# Fitting a nanobody to an MqsR family toxin

How do you grip a surface that mixes charged groups with aromatic rings and aliphatic side chains? Covering nonpolar atoms is usually favorable, but taking water away from a charge is costly unless a partner takes its place. That is the problem posed by our target, a type II toxin-antitoxin system MqsR family toxin from Clostridiaceae.

Here is the target sequence, possibly one domain of the protein: MITGSWIEDPESVEAFLVEMKNRIQDSYENVKIIKRMRSEDKTFNFQVQYGLTHEIICKELLKLDISNYCYTDNDYDSKRGGVVWIFGQTLIYPGIYSYPEVYIKLKLNSKVICLSFHEKEYPLEYPYN

Our binder starts as this 119-residue nanobody: QVQLVESGGGLVQPGGSLRLSCAASGSPVSRYTMGWYRQAPGEQRESVASMSIKGIIDYADSVKGRFTISRDNAKNTVALQMNSLKPEDTAVYYCHALRRRRSSLDEYWGQGTQVTVSS

The predicted pose of the binder on its target:
């Protein structure tokens, strides 16, 4: 997909982060990690590989700020449409020593929808870093 | 260019305490994920504690409840308070700074300070 994604202005990215963190701080149960078929579920495989619990993922999302923002895109997997927000995170956690760069895809409604949380498959760019 | 210098290591009996300090220069510690790692002879270096830019702290299970990481932005230092020390805590302790830049990962290490816990 060579078109469709864009860079949101800093104020919009900050507003997203505030809303996301408010939901997470209210309860970790407000984070829904989307499941796929096991052999195709990169997020599940990444969680198993690194021992990432739901709590750990929630804490990692709370660490995000504008410097982690990559881009915004349309939600091509949803007939309802909407936008997804892509962030990158260098995973720094005791017991993990390879510093994997994590591709994080999020959608926000009443909950925080985590569509992806797995090692990047291509270089990520950070426009506000 | 960030430089990290550890201090406060030494010899202590089991059950004792030590406080490690990491003095940073060249950039504010508040811009980095700061951490402490340790390496015992013949072992791989392992993460002990980390503090994100937002102040979120993670500890290795083996040190939870005994070690406390803290940051002093005014002095540009990071500390590791180590209580209830055990022989298995014996290692060289390293200060660590990590920052995601636009398209690179900046990583800095101190020279290390020896902590020896021996009866």
């Amino acid at each position: 997909m060579i078109t469709g994604s864009w860079i949101e202005d800093p104020e919009s990215v900050e507003a997203f982060l505030v809303e996301m963190k408010n939901r997470i701080q209210d309860s970790y149960e407000n984070v829904k990690i989307i499941k796929r078929m096991r052999s195709e579920d990169k997020t599940f495989n990444f969680q198993v590989q690194y021992g990432l619990t739901h709590e750990i993922i929630c804490k990692e999302l709370l660490k995000l700020d504008i410097s982690n923002y990559c881009y915004t895109d349309n939600d091509y997997d949803s007939k309802r449409g909407g936008v997804v927000w892509i962030f990158g995170q260098t995973l720094i956690y005791p017991g993990i020593y390879s510093y994997p760069e994590v591709y994080i895809k999020l959608k926000l409604n009443s909950k925080v929808i985590c569509l992806s949380f797995h090692e990047k498959e291509y270089p990520l760019e950070y426009p506000y870093n | 260019q960030v430089q990290l210098v550890e201090s406060g290591g030494g010899l202590v009996q089991p059950g004792g305490s030590l406080r490690l300090s990491c003095a940073a220069s060249g950039s504010p510690v508040s811009r980095y994920t700061m951490g402490w790692y340790r390496q015992a002879p013949g072992e791989q270096r392992e993460s002990v504690a980390s503090m994100s830019i937002k102040g979120i702290i993670d500890y290795a299970d083996s040190v939870k409840g005994r070690f406390t990481i803290s940051r002093d932005n005014a002095k540009n230092t990071v500390a590791l308070q180590m209580n209830s020390l055990k022989p298995e805590d014996t290692a060289v302790y390293y200060c660590h700074a990590l920052r995601r830049r636009r398209s690179s990962l900046d990583e800095y290490w101190g020279q290390g300070t020896q902590v020896t816990v021996s009866s």

The structures and binding effects, however plausible, are computed predictions rather than measurements. Residues are numbered sequentially along each chain, not by an antibody scheme. Each design is made from the best so far, which we call the parent sequence.

## CDR2 and the base of CDR3

I53T is predicted to leave the nanobody binding the target far more tightly. The starting design has no reliable placement on the toxin, whereas this one docks with Thr53, in CDR2, grazing target Asp65. A small polar residue may suit that acidic neighbor better than isoleucine, though so light a contact hardly explains the size of the effect. We carry Thr53 forward.

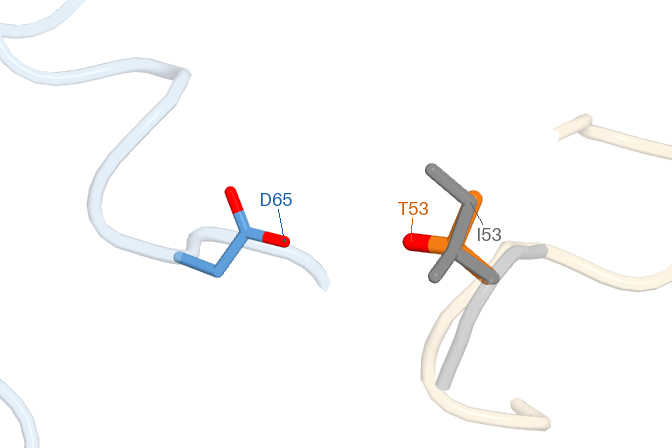
I53T is shown beside target Asp65, with the old side chain gray, the new one orange and target residues blue. Throughout, dashed lines are the polar contacts of just the one model drawn; a bond that most other predictions lack is treated as absent in the text.

For S50G+L98T, the model expects binding to fall sharply. In the parent sequence, Ser50 brushes target Ile92, and Leu98 of CDR3 rests against target Ile92 and Tyr99; the variant has no convincing placement. Lost hydrophobic packing is a reasonable guess, but we cannot separate the two replacements, and keep neither.

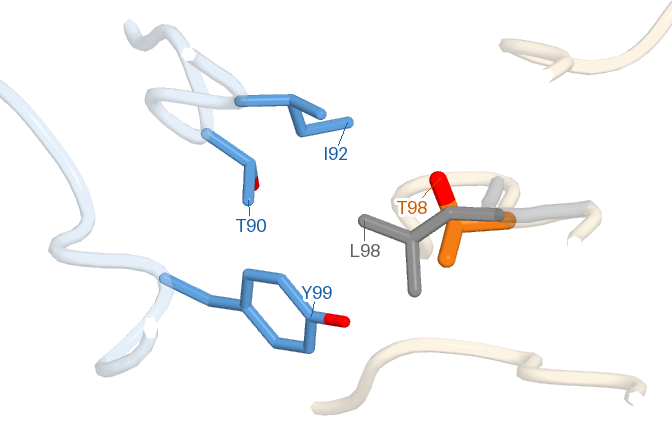
L98T is laid onto the parent's pose near target Thr90, Ile92 and Tyr99.

With I56R, predicted affinity falls steeply. Binder Ile56 lies against Lys59, Leu62 and Lys63 on a target helix, and with arginine the docking becomes uncertain. Presumably a long, positive side chain fits poorly between two lysines.

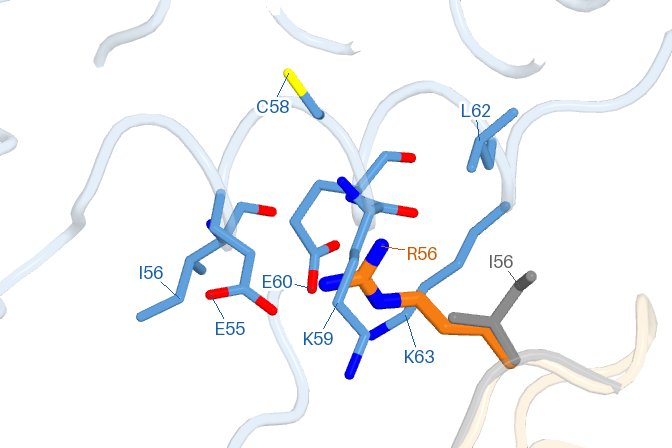
I56R is superimposed on the parent's pose beside target Lys59, Leu62 and Lys63.

The I56V+L98I variant is predicted to bind more avidly than the parent sequence. The partners are unchanged: Val56 meets target Lys59, Leu62 and Lys63, and Ile98 meets target Ile92 and Tyr99. Both positions stay aliphatic, so a better fit at either may be responsible. This becomes the parent sequence.

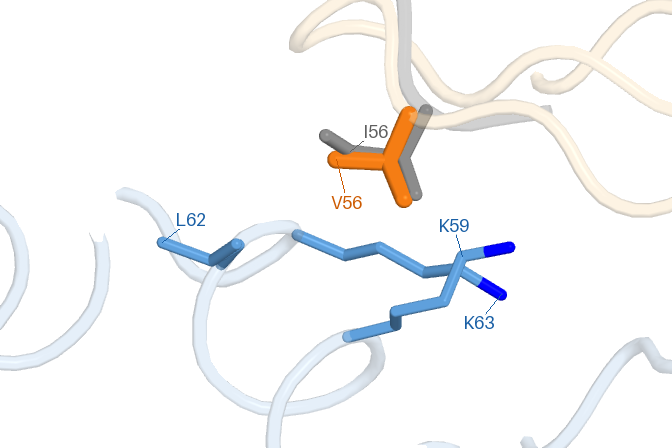
I56V is shown with target Lys59, Leu62 and Lys63.

## CDR3 and the neighboring loops

Following S52N+L105A, the target is expected to be bound far worse. Binder Ser52 normally sits against target Lys63, and Leu105 covers target Thr90 and Tyr99. The variant finds no dependable orientation, perhaps through crowding at the first position, a gap at the second, or both.

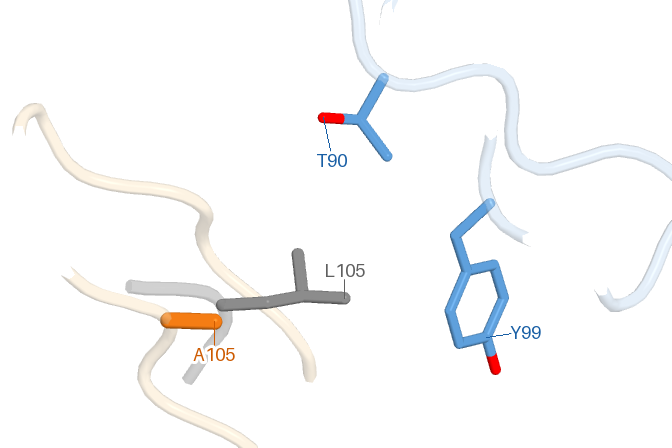
L105A is laid onto the parent's pose beside target Thr90 and Tyr99.

The R102G+S104G variant is predicted to gain affinity. Arg102 only skims target Tyr126 and Asn129, whereas Gly102 makes a backbone hydrogen bond to Asn129. Position 104 has no lasting contact either way. Elsewhere, binder Arg100 gains packing against target Glu101, while binder Tyr37 loses its hydrogen bond to target Tyr99. Glycine's conformational freedom may let CDR3 settle more closely. We carry both replacements forward.

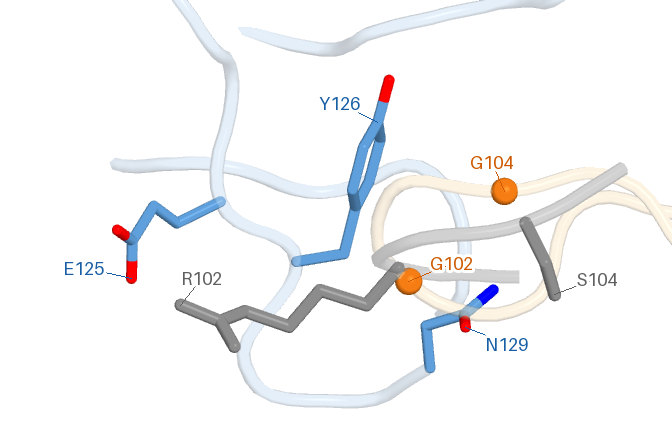
R102G+S104G is shown with target Glu125, Tyr126 and Asn129.

T33S+L105F is expected to leave the nanobody binding far less tightly. In the parent sequence, Thr33 of CDR1 contacts target Ile92, and Leu105 contacts target Thr90 and Tyr99. With a methyl group gone from one and a ring at the other, no clear complex emerges. Either change could spoil the fit.

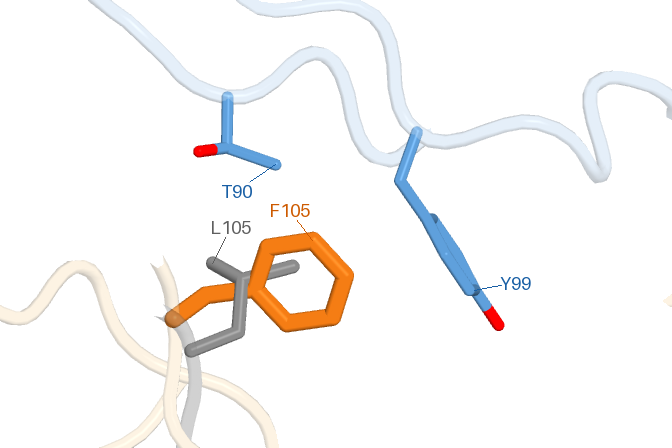
L105F is shown with target Thr90 and Tyr99.

## The charged contacts and the target helix

For D58E+R100I, the model expects binding to drop a long way. Binder Asp58 forms salt bridges with target Lys59 and Lys63, while Arg100 pairs with target Glu101 and hydrogen-bonds to target Thr90. The variant cannot be placed reliably. Isoleucine cannot make those polar side-chain contacts, and the longer glutamate may misplace its charge near target Glu60, so both are suspects.

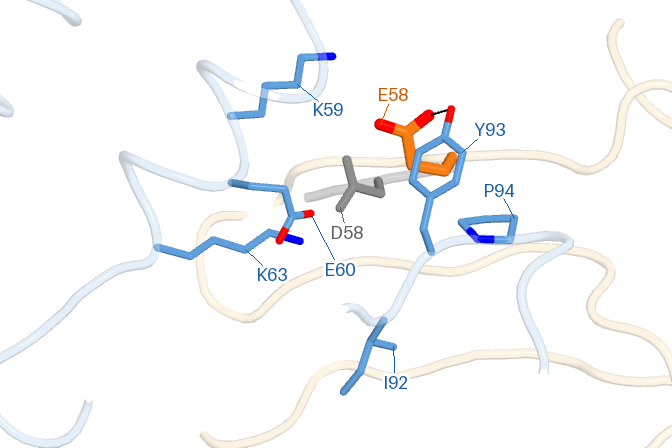
D58E is shown among target Lys59, Glu60, Lys63, Tyr93 and Pro94.

When the binder is modified through V56Y+H96V, its computed affinity plunges. Val56 fits against the target helix and His96 hydrogen-bonds to target Tyr99, but the variant has no settled position. Tyrosine may be too bulky, and valine's side chain cannot supply the hydrogen bond.

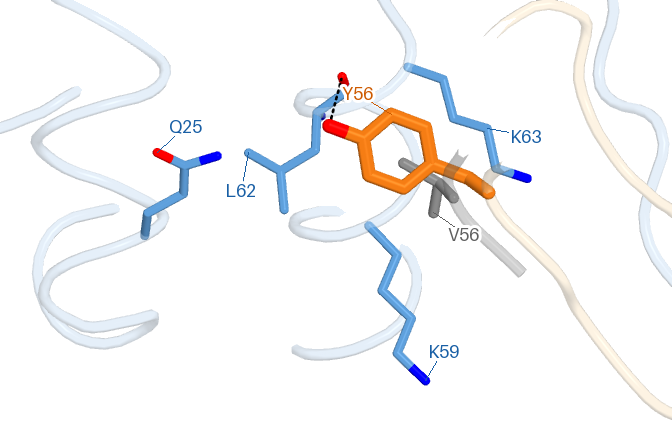
V56Y is shown with target Gln25, Lys59, Leu62 and Lys63.

The T53G+G102Y variant is predicted to bind far less avidly than the parent sequence. It still docks, but Gly53 loses the light touch on target Asp65, and Tyr102 merely grazes target Tyr126 and Asn129, without the backbone hydrogen bond. Target Tyr99 regains its bond to binder Tyr37 but loses the His96 bond and the Glu107 packing, which suggests that CDR3 shifts.

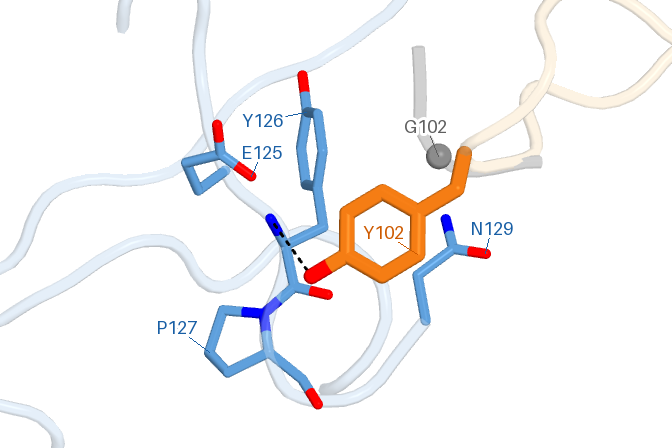
G102Y is shown with target Glu125, Tyr126, Pro127 and Asn129.

Following V56D, the target is predicted to be bound far worse. Valine's contacts with target Lys59, Leu62 and Lys63 give way to uncertain docking. You might expect two lysines to welcome an acid, but both charges now fare badly here. The spot probably presents leucine and the lysines' hydrocarbon stems, favoring a compact nonpolar partner.

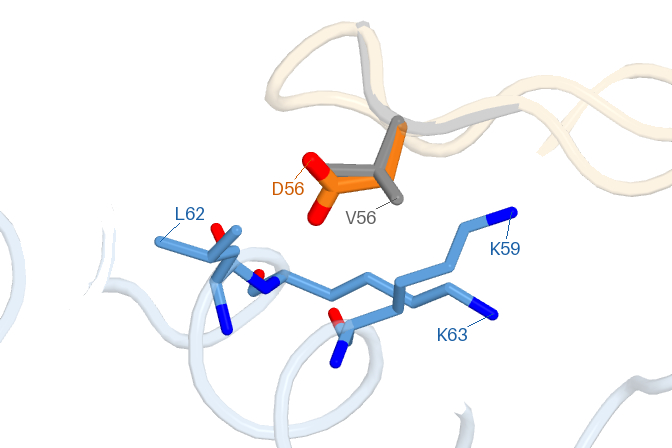
V56D is overlaid on the parent's pose beside target Lys59, Leu62 and Lys63.

## The target's loops and C-terminal tail

The Y59W+G102D variant is expected to lose affinity. Binder residue 59 only brushes target Pro94 with either ring. Asp102 trades the backbone bond to target Asn129 for a faint contact with target Tyr126. That may explain the loss, which comes even though binder Tyr37 bonds to target Tyr99 again.

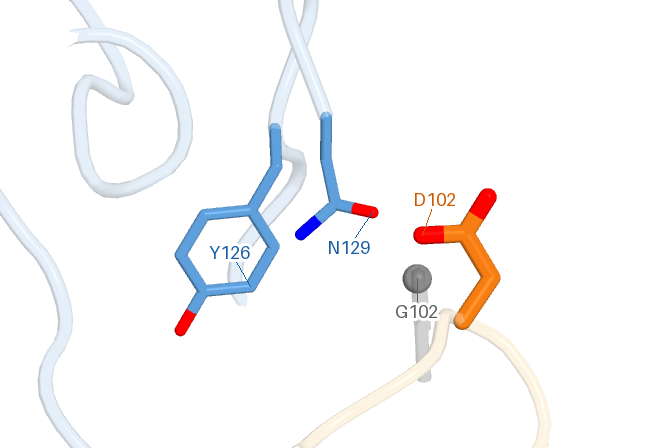
G102D is shown with target Tyr126 and Asn129.

G102F+L105N is predicted to leave the nanobody holding the target much less tightly. The parent sequence uses Gly102 to bond with target Asn129 and Leu105 to cover target Thr90 and Tyr99; the variant yields no trustworthy complex. A less flexible loop or a polar amide in place of leucine could each be responsible.

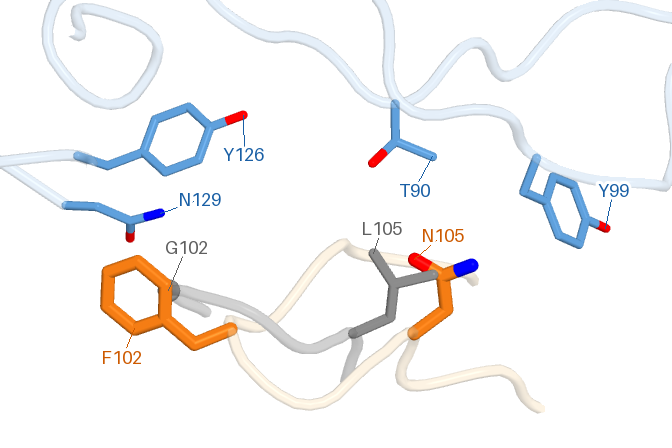
G102F+L105N is shown with target Thr90, Tyr99, Tyr126 and Asn129.

For T33W+R100L, the model expects binding to fall heavily. Again the placement is unresolved. Tryptophan may crowd target Ile92 where threonine fits, and leucine cannot reproduce arginine's salt bridge to target Glu101 or its hydrogen bond to target Thr90.

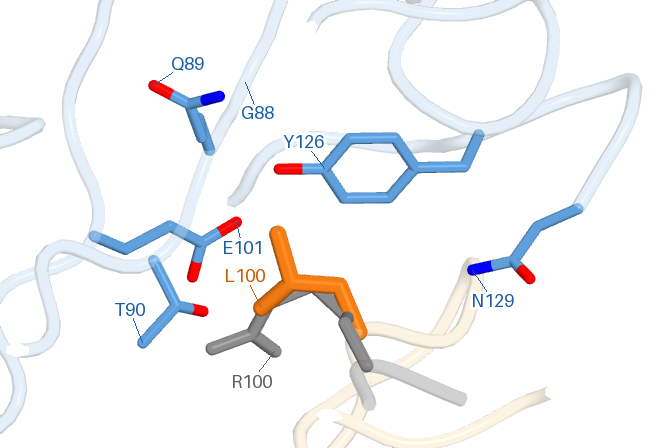
R100L is shown with target Thr90, Glu101, Tyr126 and Asn129.

With Y59E, predicted affinity holds about steady. Glutamate, like tyrosine, only skims target Pro94, so this binder side chain seems to contribute little. The parent sequence keeps its tyrosine.

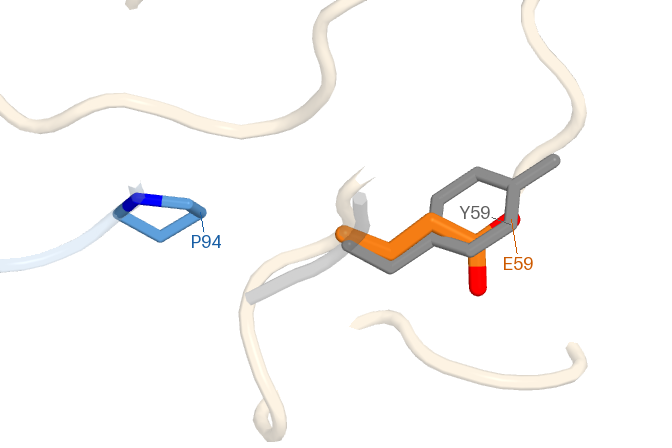
Y59E is shown beside target Pro94.

The I57W variant is predicted to bind less avidly than the parent sequence. Both residues make the same backbone hydrogen bond to target Lys59, so the contacts do not explain the decline. Ile57 stays.

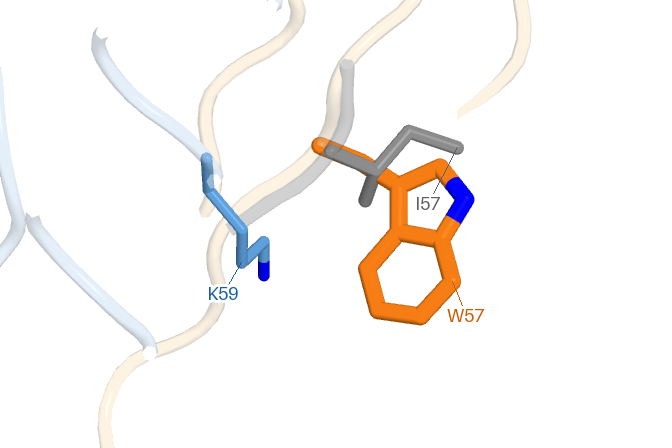
I57W is shown beside target Lys59.

Following G102F, the target is expected to be bound far worse. Phe102 loses glycine's backbone bond to target Asn129 and finds no steady contact of its own. The bond from binder Tyr37 to target Tyr99 returns without compensating. Because this replacement stands alone, it supports the inference that the loop favors glycine here, the only residue tried that makes the Asn129 bond.

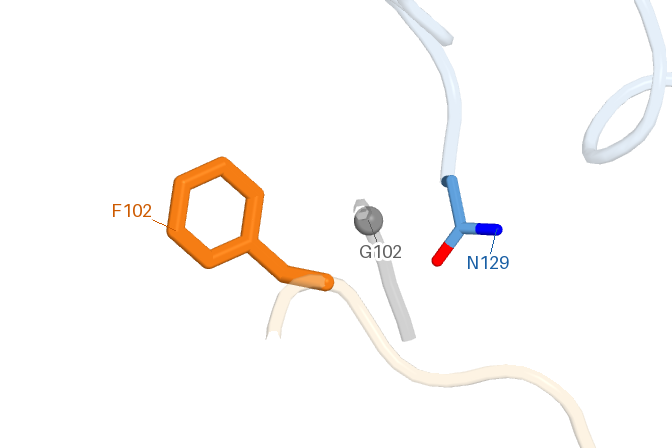
G102F is shown beside target Asn129.

## The whole interface

The best design carries I53T+I56V+L98I+R102G+S104G. It has a confidently modelled interface and is predicted to bind far better than the starting nanobody.

Its sequence is: QVQLVESGGGLVQPGGSLRLSCAASGSPVSRYTMGWYRQAPGEQRESVASMSTKGVIDYADSVKGRFTISRDNAKNTVALQMNSLKPEDTAVYYCHAIRRRGSGLDEYWGQGTQVTVSS

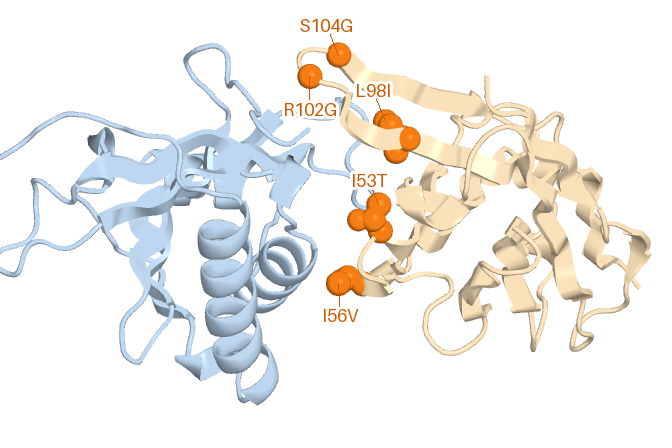
The final complex shows the target in pale blue, the binder in pale orange and the side chains that differ from the start as orange spheres.

So what does this target want? Against its helix, the predictions favor a compact aliphatic residue at binder position 56, with Asp58 pairing with the two lysines and threonine rather than isoleucine at 53. Over target Thr90, Ile92 and Tyr99, they favor moderately sized packing residues, namely binder Thr33, Ile98 and Leu105, with His96 and Glu107 hydrogen-bonding to the tyrosine. Toward target Glu101 and the tail, they favor Arg100 for its salt bridge and Gly102 for its backbone contact, accompanied by Gly104.

The clearest things to avoid are either charge at binder position 56 and a bulky ring at 102, with tryptophan at 57 a lesser liability. Resizing 33 or 105, or removing Arg100, also looks risky, though that evidence comes only from paired replacements. If you need room to vary the binder, the predictions point to position 59.